# Substitutions in an antibody Fv against a cytochrome c domain

The target is a cytochrome c domain-containing protein from Alphaproteobacteria.

Target sequence: MADTHPTLEAADIELGEYLSSGCTSCHLISGEQSNIPSIVGWELEGFIYVLEAYRSGELENEVMQNIALSLDDEEILSLAAYFFTVGRDQETE

Starting Fv, numbered sequentially along each chain: VH: DVHLQESGPGLVKPSQSLSLTCYVTGYSITRLKALTWIRQFPGNKLEWMGYIESNGNTFYNPSLKNRISITRDTSKNQFFLKLNSVTAEDTASYYCAAPEIGSPFILLYWGQGTTLTVSS VL: QIVLTQSPAIMSASPGEKVTLTCSASSTVLPYFVYWYQQKPGSSPKLWIYSASKLASGVPARFSGSGSGTSYSLTISSLEAEDGASYFCHQSLFDTSTFGGGTKLEIK

The two are predicted to dock like this:
């Protein structure tokens, strides 16, 4: 039950939930030509790593780079924690 | 834990479609983040073919996108590969694979593979 | 499409030797999404190293991985007979997923 991950202790999950609507408008909607991957349940380090890579330009995608550039470190941390928590609840129950 | 097993016809004639089934036990496929097909050619080269996400979205190797379809049946806990218009170049061993629980990227669980030969 | 080149394609070495297998990418890849698989004849690939340097469960401590950018390696500090296998590097993020051609490690 207790999660000792340091990132979760620093995160604001309520902020992450609030911000998540900007992510889920694309990432949870599936269409015939959708190439938008799911982000629910990602490991914290992987989620943070990918958004940081978009922000630095190491990963190229105009939409995701623009989104990542609009987020500060606390917001990225909070989004990561939110999606990690939501995905973990689904998998463990 | 998670166990995967491929099943298929073994032999397919050129220009036909191949169809493979991956039987999954030990975990619900609705909770596995990337249900993946990989093939290994004679000579041991591995090729990622594509995957289907828990929400039903599919992502395909661009070299195959006009011929490949990955689908699933959540009530049977199975997912499927269909590859159309096959040629001898599609002769390979086909594997299904799934990620470590909690990660969509790390292919931890692999089936034993099934060999498919395309021959007239 | 990112090409992963593994050299040498075939390597022979004796027990006790240090062995290094290399994987070169045609453009920069992210170490977090670089993996290595071990495959013995008649078996499916097994995850061996993930995120460039982390050992999968059950992998002996004599194995290590390293690298960044376009250059990655798998090292066996003291080769054992059971290490004879083919080793494949792999990079994967979404639909950008490729395998190297493999290195077959033969035990003398």
């Amino acid at each position: 039950m207790a999660d000792t991950h340091p990132t979760l202790e620093a995160a604001d999950i309520e902020l992450g939930e609030y911000l998540s609507s900007g992510c889920t408008s694309c990432h949870l909607i599936s269409g015939e030509q959708s190439n938008i991957p799911s982000i629910v349940g990602w490991e914290l380090e992987g989620f943070i790593y990918v958004l940081e890579a978009y922000r630095s330009g190491e990963l190229e995608n105009e939409v995701m780079q623009n989104i990542a550039l609009s987020l500060d470190d606390e917001e990225i941390l909070s989004l990561a924690a939110y999606f990690f928590t939501v995905g973990r609840d689904q998998e463990t129950e | 834990d998670v166990h995967l097993q491929e099943s298929g016809p073994g032999l397919v004639k050129p220009s036909q479609s191949l169809s493979l089934t991956c039987y999954v036990t030990g975990y619900s496929i609705t909770r596995l983040k990337a249900l993946t097909w990989i093939r290994q050619f004679p000579g041991n080269k591995l090729e990622w073919m594509g995957y289907i996400e828990s929400n039903g979205n599919t992502f395909y190797n661009p070299s195959l996108k006009n011929r490949i379809s990955i689908t699933r049946d959540t009530s049977k806990n199975q997912f499927f590969l269909k590859l159309n218009s096959v040629t001898a170049e599609d002769t390979a061993s086909y594997y299904c694979a799934a990620p470590e629980i909690g990660s969509p990227f790390i292919l931890l669980y692999w089936g034993q593979g099934t060999t498919l030969t395309v021959s007239s | 499409q990112i090409v992963l080149t593994q050299s040498p394609a075939i390597m022979s070495a004796s027990p006790g030797e240090k062995v290094t297998l290399t994987c070169s990418a045609s453009s920069t890849v992210l170490p977090y999404f670089v993996y290595w698989y071990q495959q013995k004849p008649g078996s499916s690939p097994k995850l061996w190293i993930y995120s460039a340097s982390k050992l999968a469960s059950g992998v002996p401590a004599r194995f290590s991985g390293s690298g960044s950018g376009t250059s990655y390696s798998l090292t066996i500090s003291s080769l054992e007979a059971e290490d004879g296998a083919s080793y494949f590097c792999h990079q994967s993020l979404f639909d950008t997923s490729t395998f190297g051609g493999g290195t077959k490690l033969e035990i003398k």

All structures and effects on binding here are a model's predictions, and none has been measured.

## The surface around target Trp42 and Tyr49

The first variant has methionine in place of heavy-chain Phe105, alanine in place of light-chain Leu30 and arginine in place of light-chain Tyr32. Its predicted affinity is severely compromised. In the starting design, Phe105 rests on target Trp42, Leu30 meets target Tyr49, Glu58 and Leu59, and Tyr32 lies against target Tyr49 while hydrogen bonding to target Glu43 and the Gly46 backbone. The variant cannot be placed reliably, perhaps because so much nonpolar surface goes at once.

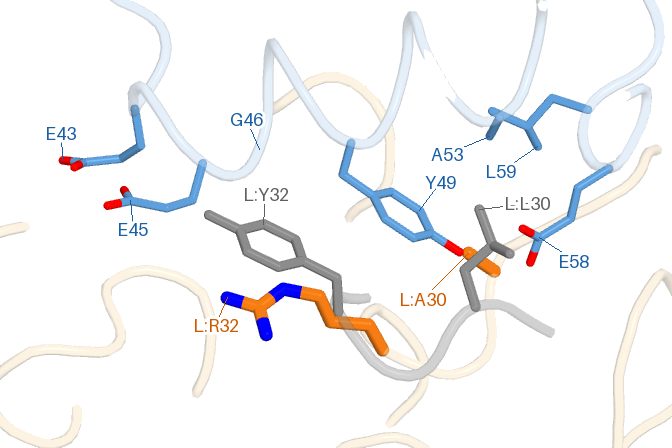
Arginine in place of light-chain Tyr32 and alanine in place of light-chain Leu30 near target Gly46, Tyr49 and Leu59, with old side chains gray, new ones orange and target residues blue. Only one of the repeated predictions is pictured each time, with dashes for its possible hydrogen bonds; some don't hold up in repeat predictions, and the text doesn't count them.

With isoleucine in place of heavy-chain Phe105 and lysine in place of light-chain Leu30, the binder is predicted to bind far more loosely. Again no dependable complex emerges. Isoleucine offers target Trp42 no flat ring, and lysine brings charge to a partly nonpolar patch; either could be responsible.

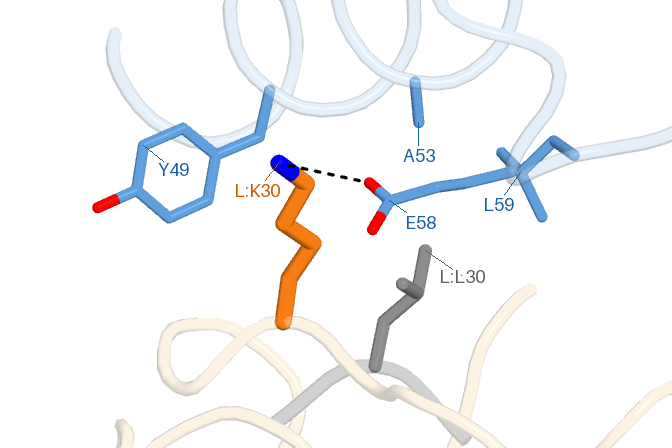
Lysine in place of light-chain Leu30, beside target Tyr49, Glu58 and Leu59.

Should methionine be adopted in place of heavy-chain Ile101 and isoleucine in place of light-chain Phe94, the target is expected to be held about equally tightly. Position 101 only grazes the target with either residue. Ile94 keeps contact with target Pro37 and exchanges target Trp42 for Val50, suggesting that an aliphatic side chain can serve here.

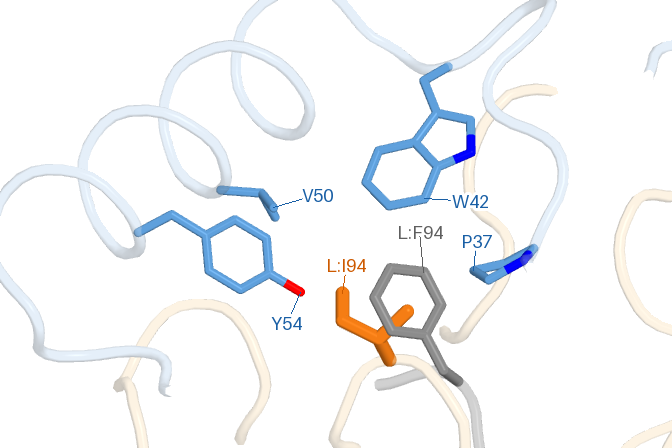
Isoleucine in place of light-chain Phe94, among target Pro37, Trp42 and Val50.

For arginine in place of light-chain Lys54 and aspartate in place of light-chain Leu93, predicted affinity is essentially unaltered. Arginine preserves the salt bridge to target Glu45. Position 93 lets go of target Leu59, but light-chain Phe33 picks up that contact, which may compensate. The starting design remains the current lead.

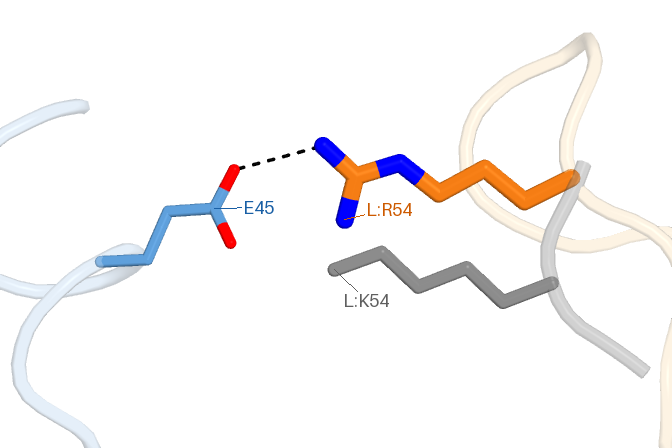
Arginine in place of light-chain Lys54, opposite target Glu45.

## Target Ser38, Glu43 and the neighboring helix

With tyrosine in place of heavy-chain Lys33 and glutamate in place of heavy-chain Ser103, the binder is predicted to bind tighter. Lysine's salt bridge to target Glu91 and hydrogen bond to the target Val40 backbone give way to faint contacts with target Ser38 and Trp42. Glu103 settles against target Glu43, which serine only brushes. Since these glutamates have like charges, the contacts do not readily explain the gain. Both substitutions enter the current lead.

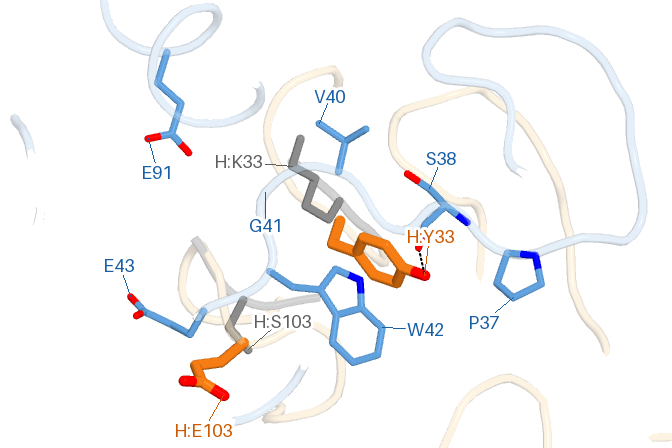
Tyrosine in place of heavy-chain Lys33 and glutamate in place of heavy-chain Ser103, with target Ser38, Trp42, Glu43 and Glu91.

Should aspartate be adopted in place of heavy-chain Glu53 and valine in place of light-chain Leu30, the target is expected to be held more weakly. Glu53 lies against target Pro37 and Ser38 and hydrogen bonds to the latter's backbone; aspartate, one methylene shorter, scarcely reaches Ser38. Valine retains contact with target Tyr49 and Glu58, so the shortened acid is the likelier cause, although light-chain Phe33 and Leu93 also lose contacts.

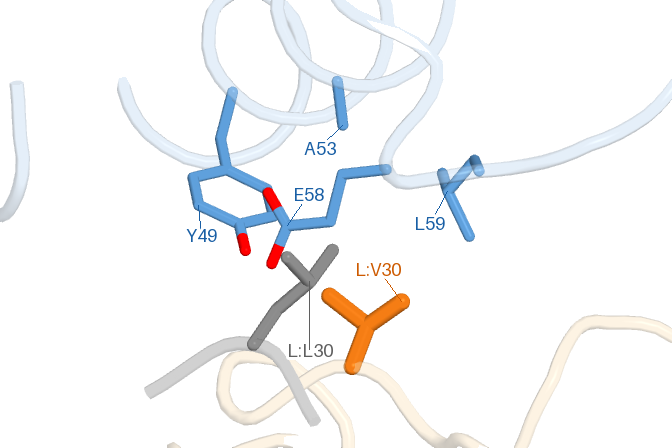
Valine in place of light-chain Leu30, near target Tyr49, Glu58 and Leu59.

For histidine in place of light-chain Leu30 and glutamine in place of light-chain Tyr32, predicted affinity falls sharply. Both original residues cover target Tyr49, and their replacements yield no trustworthy binding arrangement. More polar side chains plausibly make poorer partners for that aromatic ring.

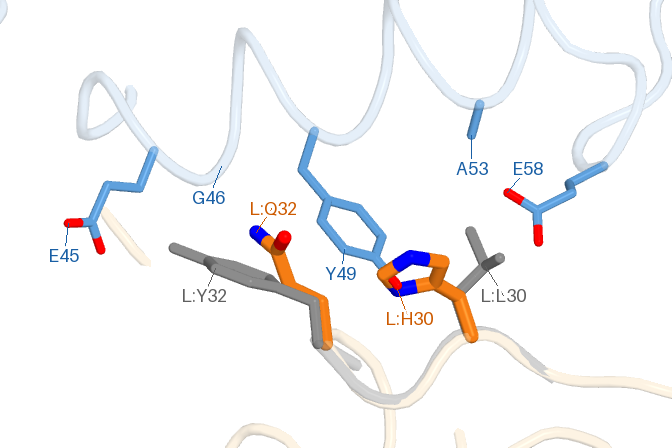
Glutamine in place of light-chain Tyr32 and histidine in place of light-chain Leu30, overlaid on the earlier design's pose near target Gly46 and Tyr49.

With leucine in place of heavy-chain Tyr33 and histidine in place of heavy-chain Glu53, modelled binding is much looser. Both original side chains sit by target Ser38, with Glu53 making the firmer contact. The variant's placement is too uncertain to interpret, but disturbing the fit to this loop is a reasonable explanation.

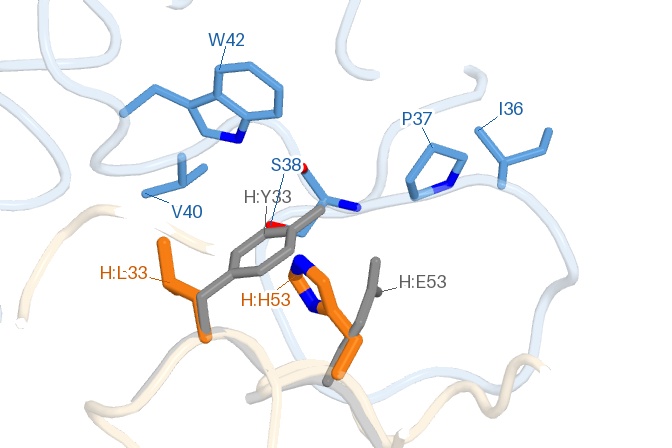
Leucine in place of heavy-chain Tyr33 and histidine in place of heavy-chain Glu53, overlaid on the earlier design's pose near target Pro37, Ser38 and Trp42.

## CDR-H2 and the target loop from Gln33 to Val40

Should histidine be adopted in place of heavy-chain Thr58 and arginine in place of light-chain Lys54, the target is expected to be held more tightly. Threonine has no lasting contact, whereas histidine just reaches target Gln33. Arginine again keeps the bridge to target Glu45. Its earlier appearance in a neutral variant points tentatively to histidine, but neither substitution is isolated. Both join the current lead.

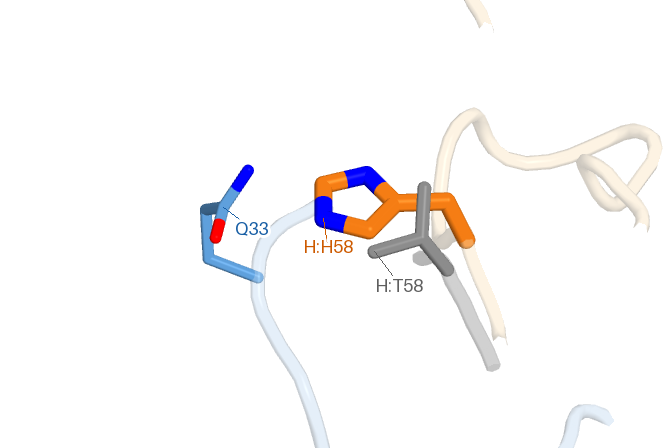
Histidine in place of heavy-chain Thr58, beside target Gln33.

The next variant has tryptophan in place of heavy-chain Ser54, serine in place of heavy-chain Glu103 and glutamine in place of light-chain Asp95. Its predicted affinity is greatly compromised. From previously unengaged positions, Trp54 reaches target Val40 and Gln95 hydrogen bonds to the target Asn35 backbone. However, position 103 nearly leaves target Glu43, heavy-chain Tyr33 loses its hold on target Ser38, and heavy-chain Glu53 parts from target Pro37. The new contacts may come at the expense of established ones.

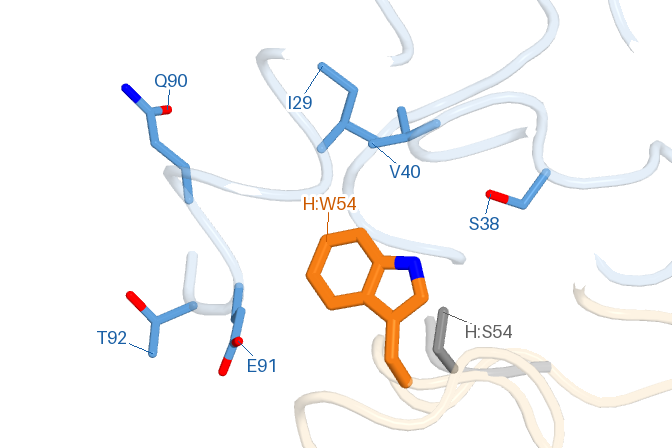
Tryptophan in place of heavy-chain Ser54, with target Ile29, Ser38 and Val40.

With lysine in place of heavy-chain Glu53, serine in place of heavy-chain Phe59 and tyrosine in place of light-chain Leu30, the binder is predicted to bind far more loosely. These reverse a charge beside target Ser38, remove a ring from target Asn35 and Pro37, and add bulk near target Tyr49. No convincing complex forms, and the effects cannot be separated.

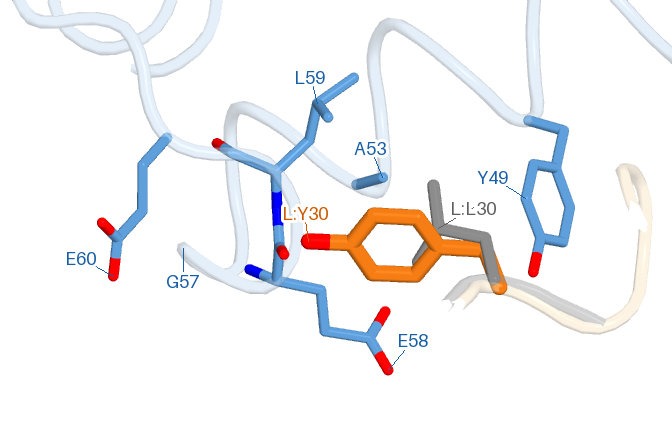
Tyrosine in place of light-chain Leu30, overlaid on the earlier design's pose near target Tyr49, Glu58 and Leu59.

Should tryptophan be adopted in place of heavy-chain Ser54 and threonine in place of light-chain Ser97, a weaker hold is predicted. Unlike serine, Trp54 leans on target Ser38 and Val40 and hydrogen bonds to Ser38, while position 97 stays unengaged. Heavy-chain Glu103 now brings its charge close to target Glu43, a repulsion that might outweigh the added packing.

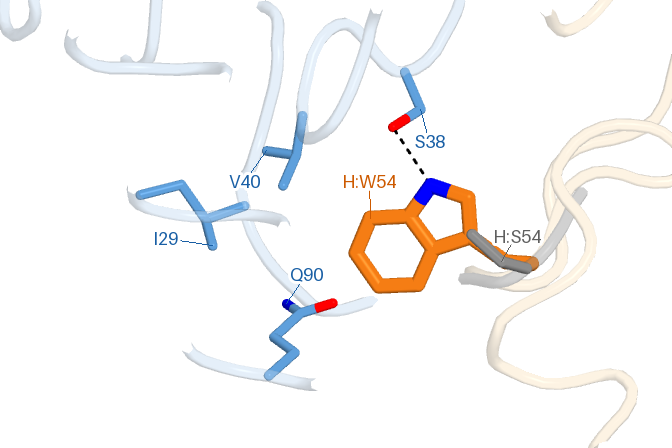
Tryptophan in place of heavy-chain Ser54, near target Ser38, Val40 and Gln90.

## The target segment from Val40 to Val50

For serine in place of heavy-chain Pro104 and tyrosine in place of light-chain Phe33, computed affinity is much reduced. Position 104 trades packing against target Trp42 for hydrogen bonds to target Arg88 and the backbones of Gly41 and Glu43. The new tyrosine keeps target Val50 and bonds to the Gly46 backbone, but leaves target Tyr49. The whole binder shifts, suggesting that these polar contacts are poor replacements for the nonpolar fit.

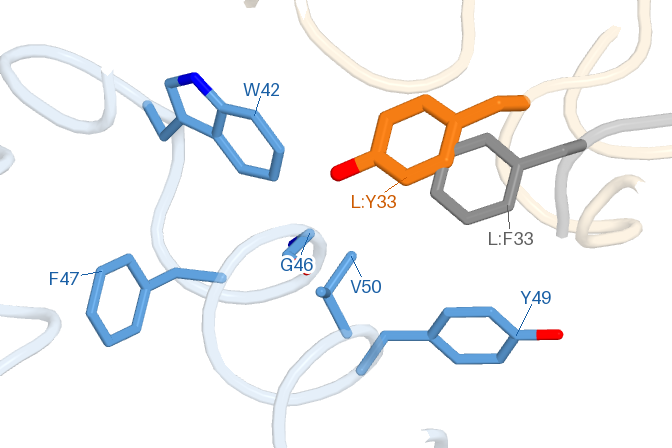
Tyrosine in place of light-chain Phe33, among target Trp42, Gly46, Tyr49 and Val50.

With serine in place of heavy-chain Ala34, tryptophan in place of heavy-chain Ser54 and threonine in place of light-chain Ala52, the binder is predicted to bind tighter. Only Trp54 gains a steady contact, against target Val40. Because the same tryptophan also appears in two weaker variants, that contact alone cannot explain the result; the other substitutions may help indirectly by adjusting their loops. All three pass into the current lead.

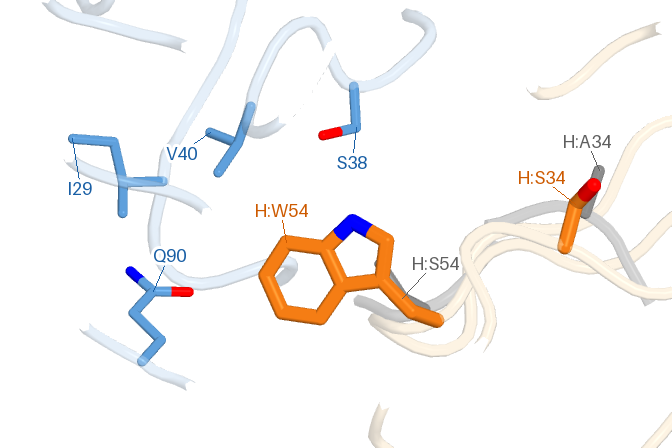
Tryptophan in place of heavy-chain Ser54 and serine in place of heavy-chain Ala34, with target Ile29, Ser38 and Val40.

## CDR-H3 and CDR-L3 at target Glu43 and Asn35

Should the binder take serine in place of heavy-chain Glu103, histidine in place of heavy-chain Ile106 and glutamine in place of light-chain Asp95, the target is expected to be held more weakly. Position 103 loses target Glu43, while Gln95 gains a hydrogen bond to the target Asn35 backbone. Neither residue at 106 steadily touches the target, so any effect there is presumably indirect.

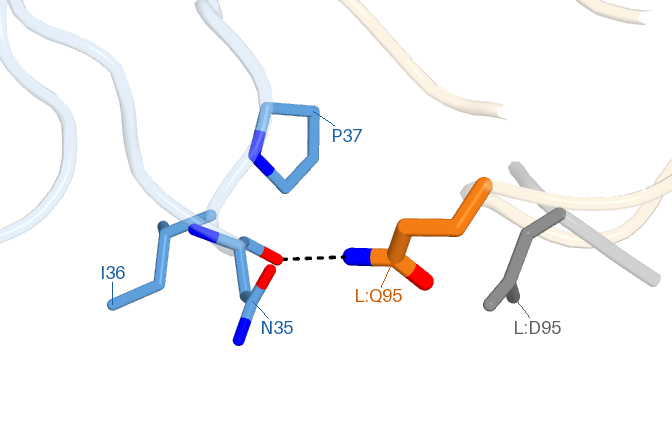
Glutamine in place of light-chain Asp95, beside target Asn35, Ile36 and Pro37.

For just serine in place of heavy-chain Glu103 and histidine in place of heavy-chain Ile106, predicted affinity is compromised. Serine only skims target Glu43, where glutamate packs against it, and position 106 remains out of contact. This pair therefore costs predicted affinity even without light-chain Gln95.

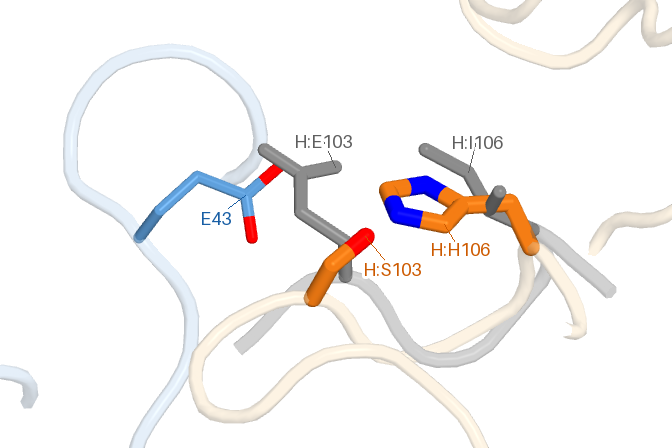
Serine in place of heavy-chain Glu103 and histidine in place of heavy-chain Ile106, with target Glu43.

With histidine in place of heavy-chain Ile106 and glutamine in place of light-chain Asp95, modelled binding is looser. Heavy-chain Glu103 is retained and Gln95 again bonds to the target Asn35 backbone, so the contacts offer no clear explanation. One possibility is that Ile106 supports the shape of CDR-H3.

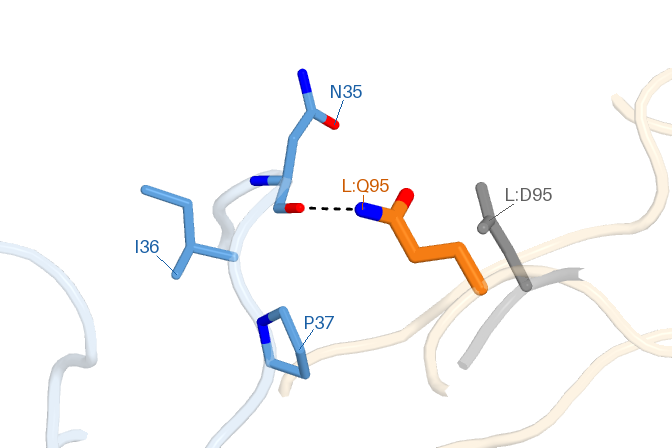
Glutamine in place of light-chain Asp95, near target Asn35 and Pro37.

Should serine be adopted in place of heavy-chain Glu103 and threonine in place of light-chain Ser97, a weaker hold is predicted. Contact with target Glu43 fades, and position 97 has no steady partner before or after. Every variant restoring Ser103 fares worse, which suggests that the longer side chain is useful, though it is never changed alone.

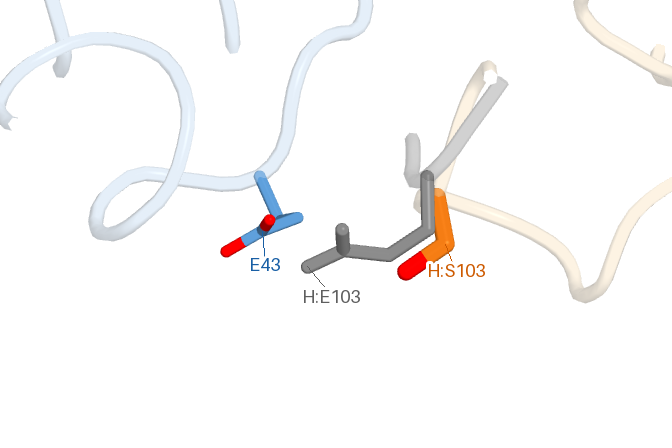
Serine in place of heavy-chain Glu103, opposite target Glu43.

## The interface as a whole

The best design carries heavy-chain Tyr33, Ser34, Trp54, His58 and Glu103 with light-chain Thr52 and Arg54. It is predicted to bind far better than the starting design, with moderate confidence in the modelled interface.

Final sequence: VH: DVHLQESGPGLVKPSQSLSLTCYVTGYSITRLYSLTWIRQFPGNKLEWMGYIEWNGNHFYNPSLKNRISITRDTSKNQFFLKLNSVTAEDTASYYCAAPEIGEPFILLYWGQGTTLTVSS VL: QIVLTQSPAIMSASPGEKVTLTCSASSTVLPYFVYWYQQKPGSSPKLWIYSTSRLASGVPARFSGSGSGTSYSLTISSLEAEDGASYFCHQSLFDTSTFGGGTKLEIK

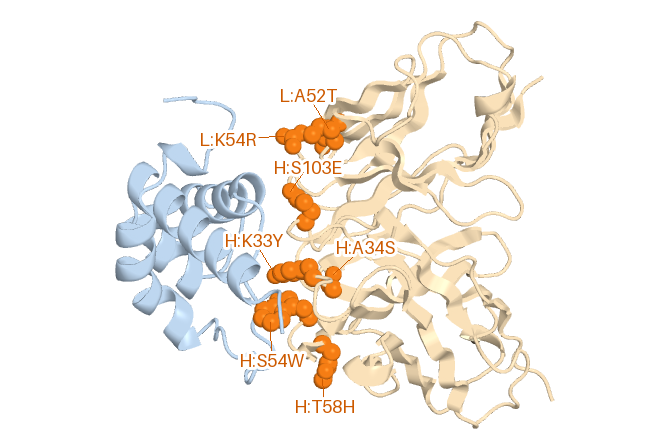
The whole final complex, with the target pale blue, the binder pale orange and side chains that differ from the start as orange spheres.

The predictions favor nonpolar cover for two target aromatics. Target Trp42 is met by the rings of heavy-chain Tyr33, Pro104 and Phe105 and light-chain Phe94, where isoleucine also seems tolerated. Target Tyr49 is met by a leucine at light-chain 30 and aromatics at light-chain 32 and 33.

Along the target's loop, they favor heavy-chain Phe59 against Pro37, glutamate's reach at heavy-chain 53 for the Ser38 backbone, and glutamate over serine at heavy-chain 103 beside Glu43. Heavy-chain Trp54 can cover target Val40, though its value appears to depend on context. Lysine or arginine at light-chain 54 pairs with target Glu45.

Since substitutions always come in groups, these preferences are inferences. On that basis, the predictions argue against putting charged or more polar residues on the aromatic patches, shortening or reversing the charge of heavy-chain Glu53, placing histidine at heavy-chain 106, and adding hydrogen bonds at the cost of existing packing.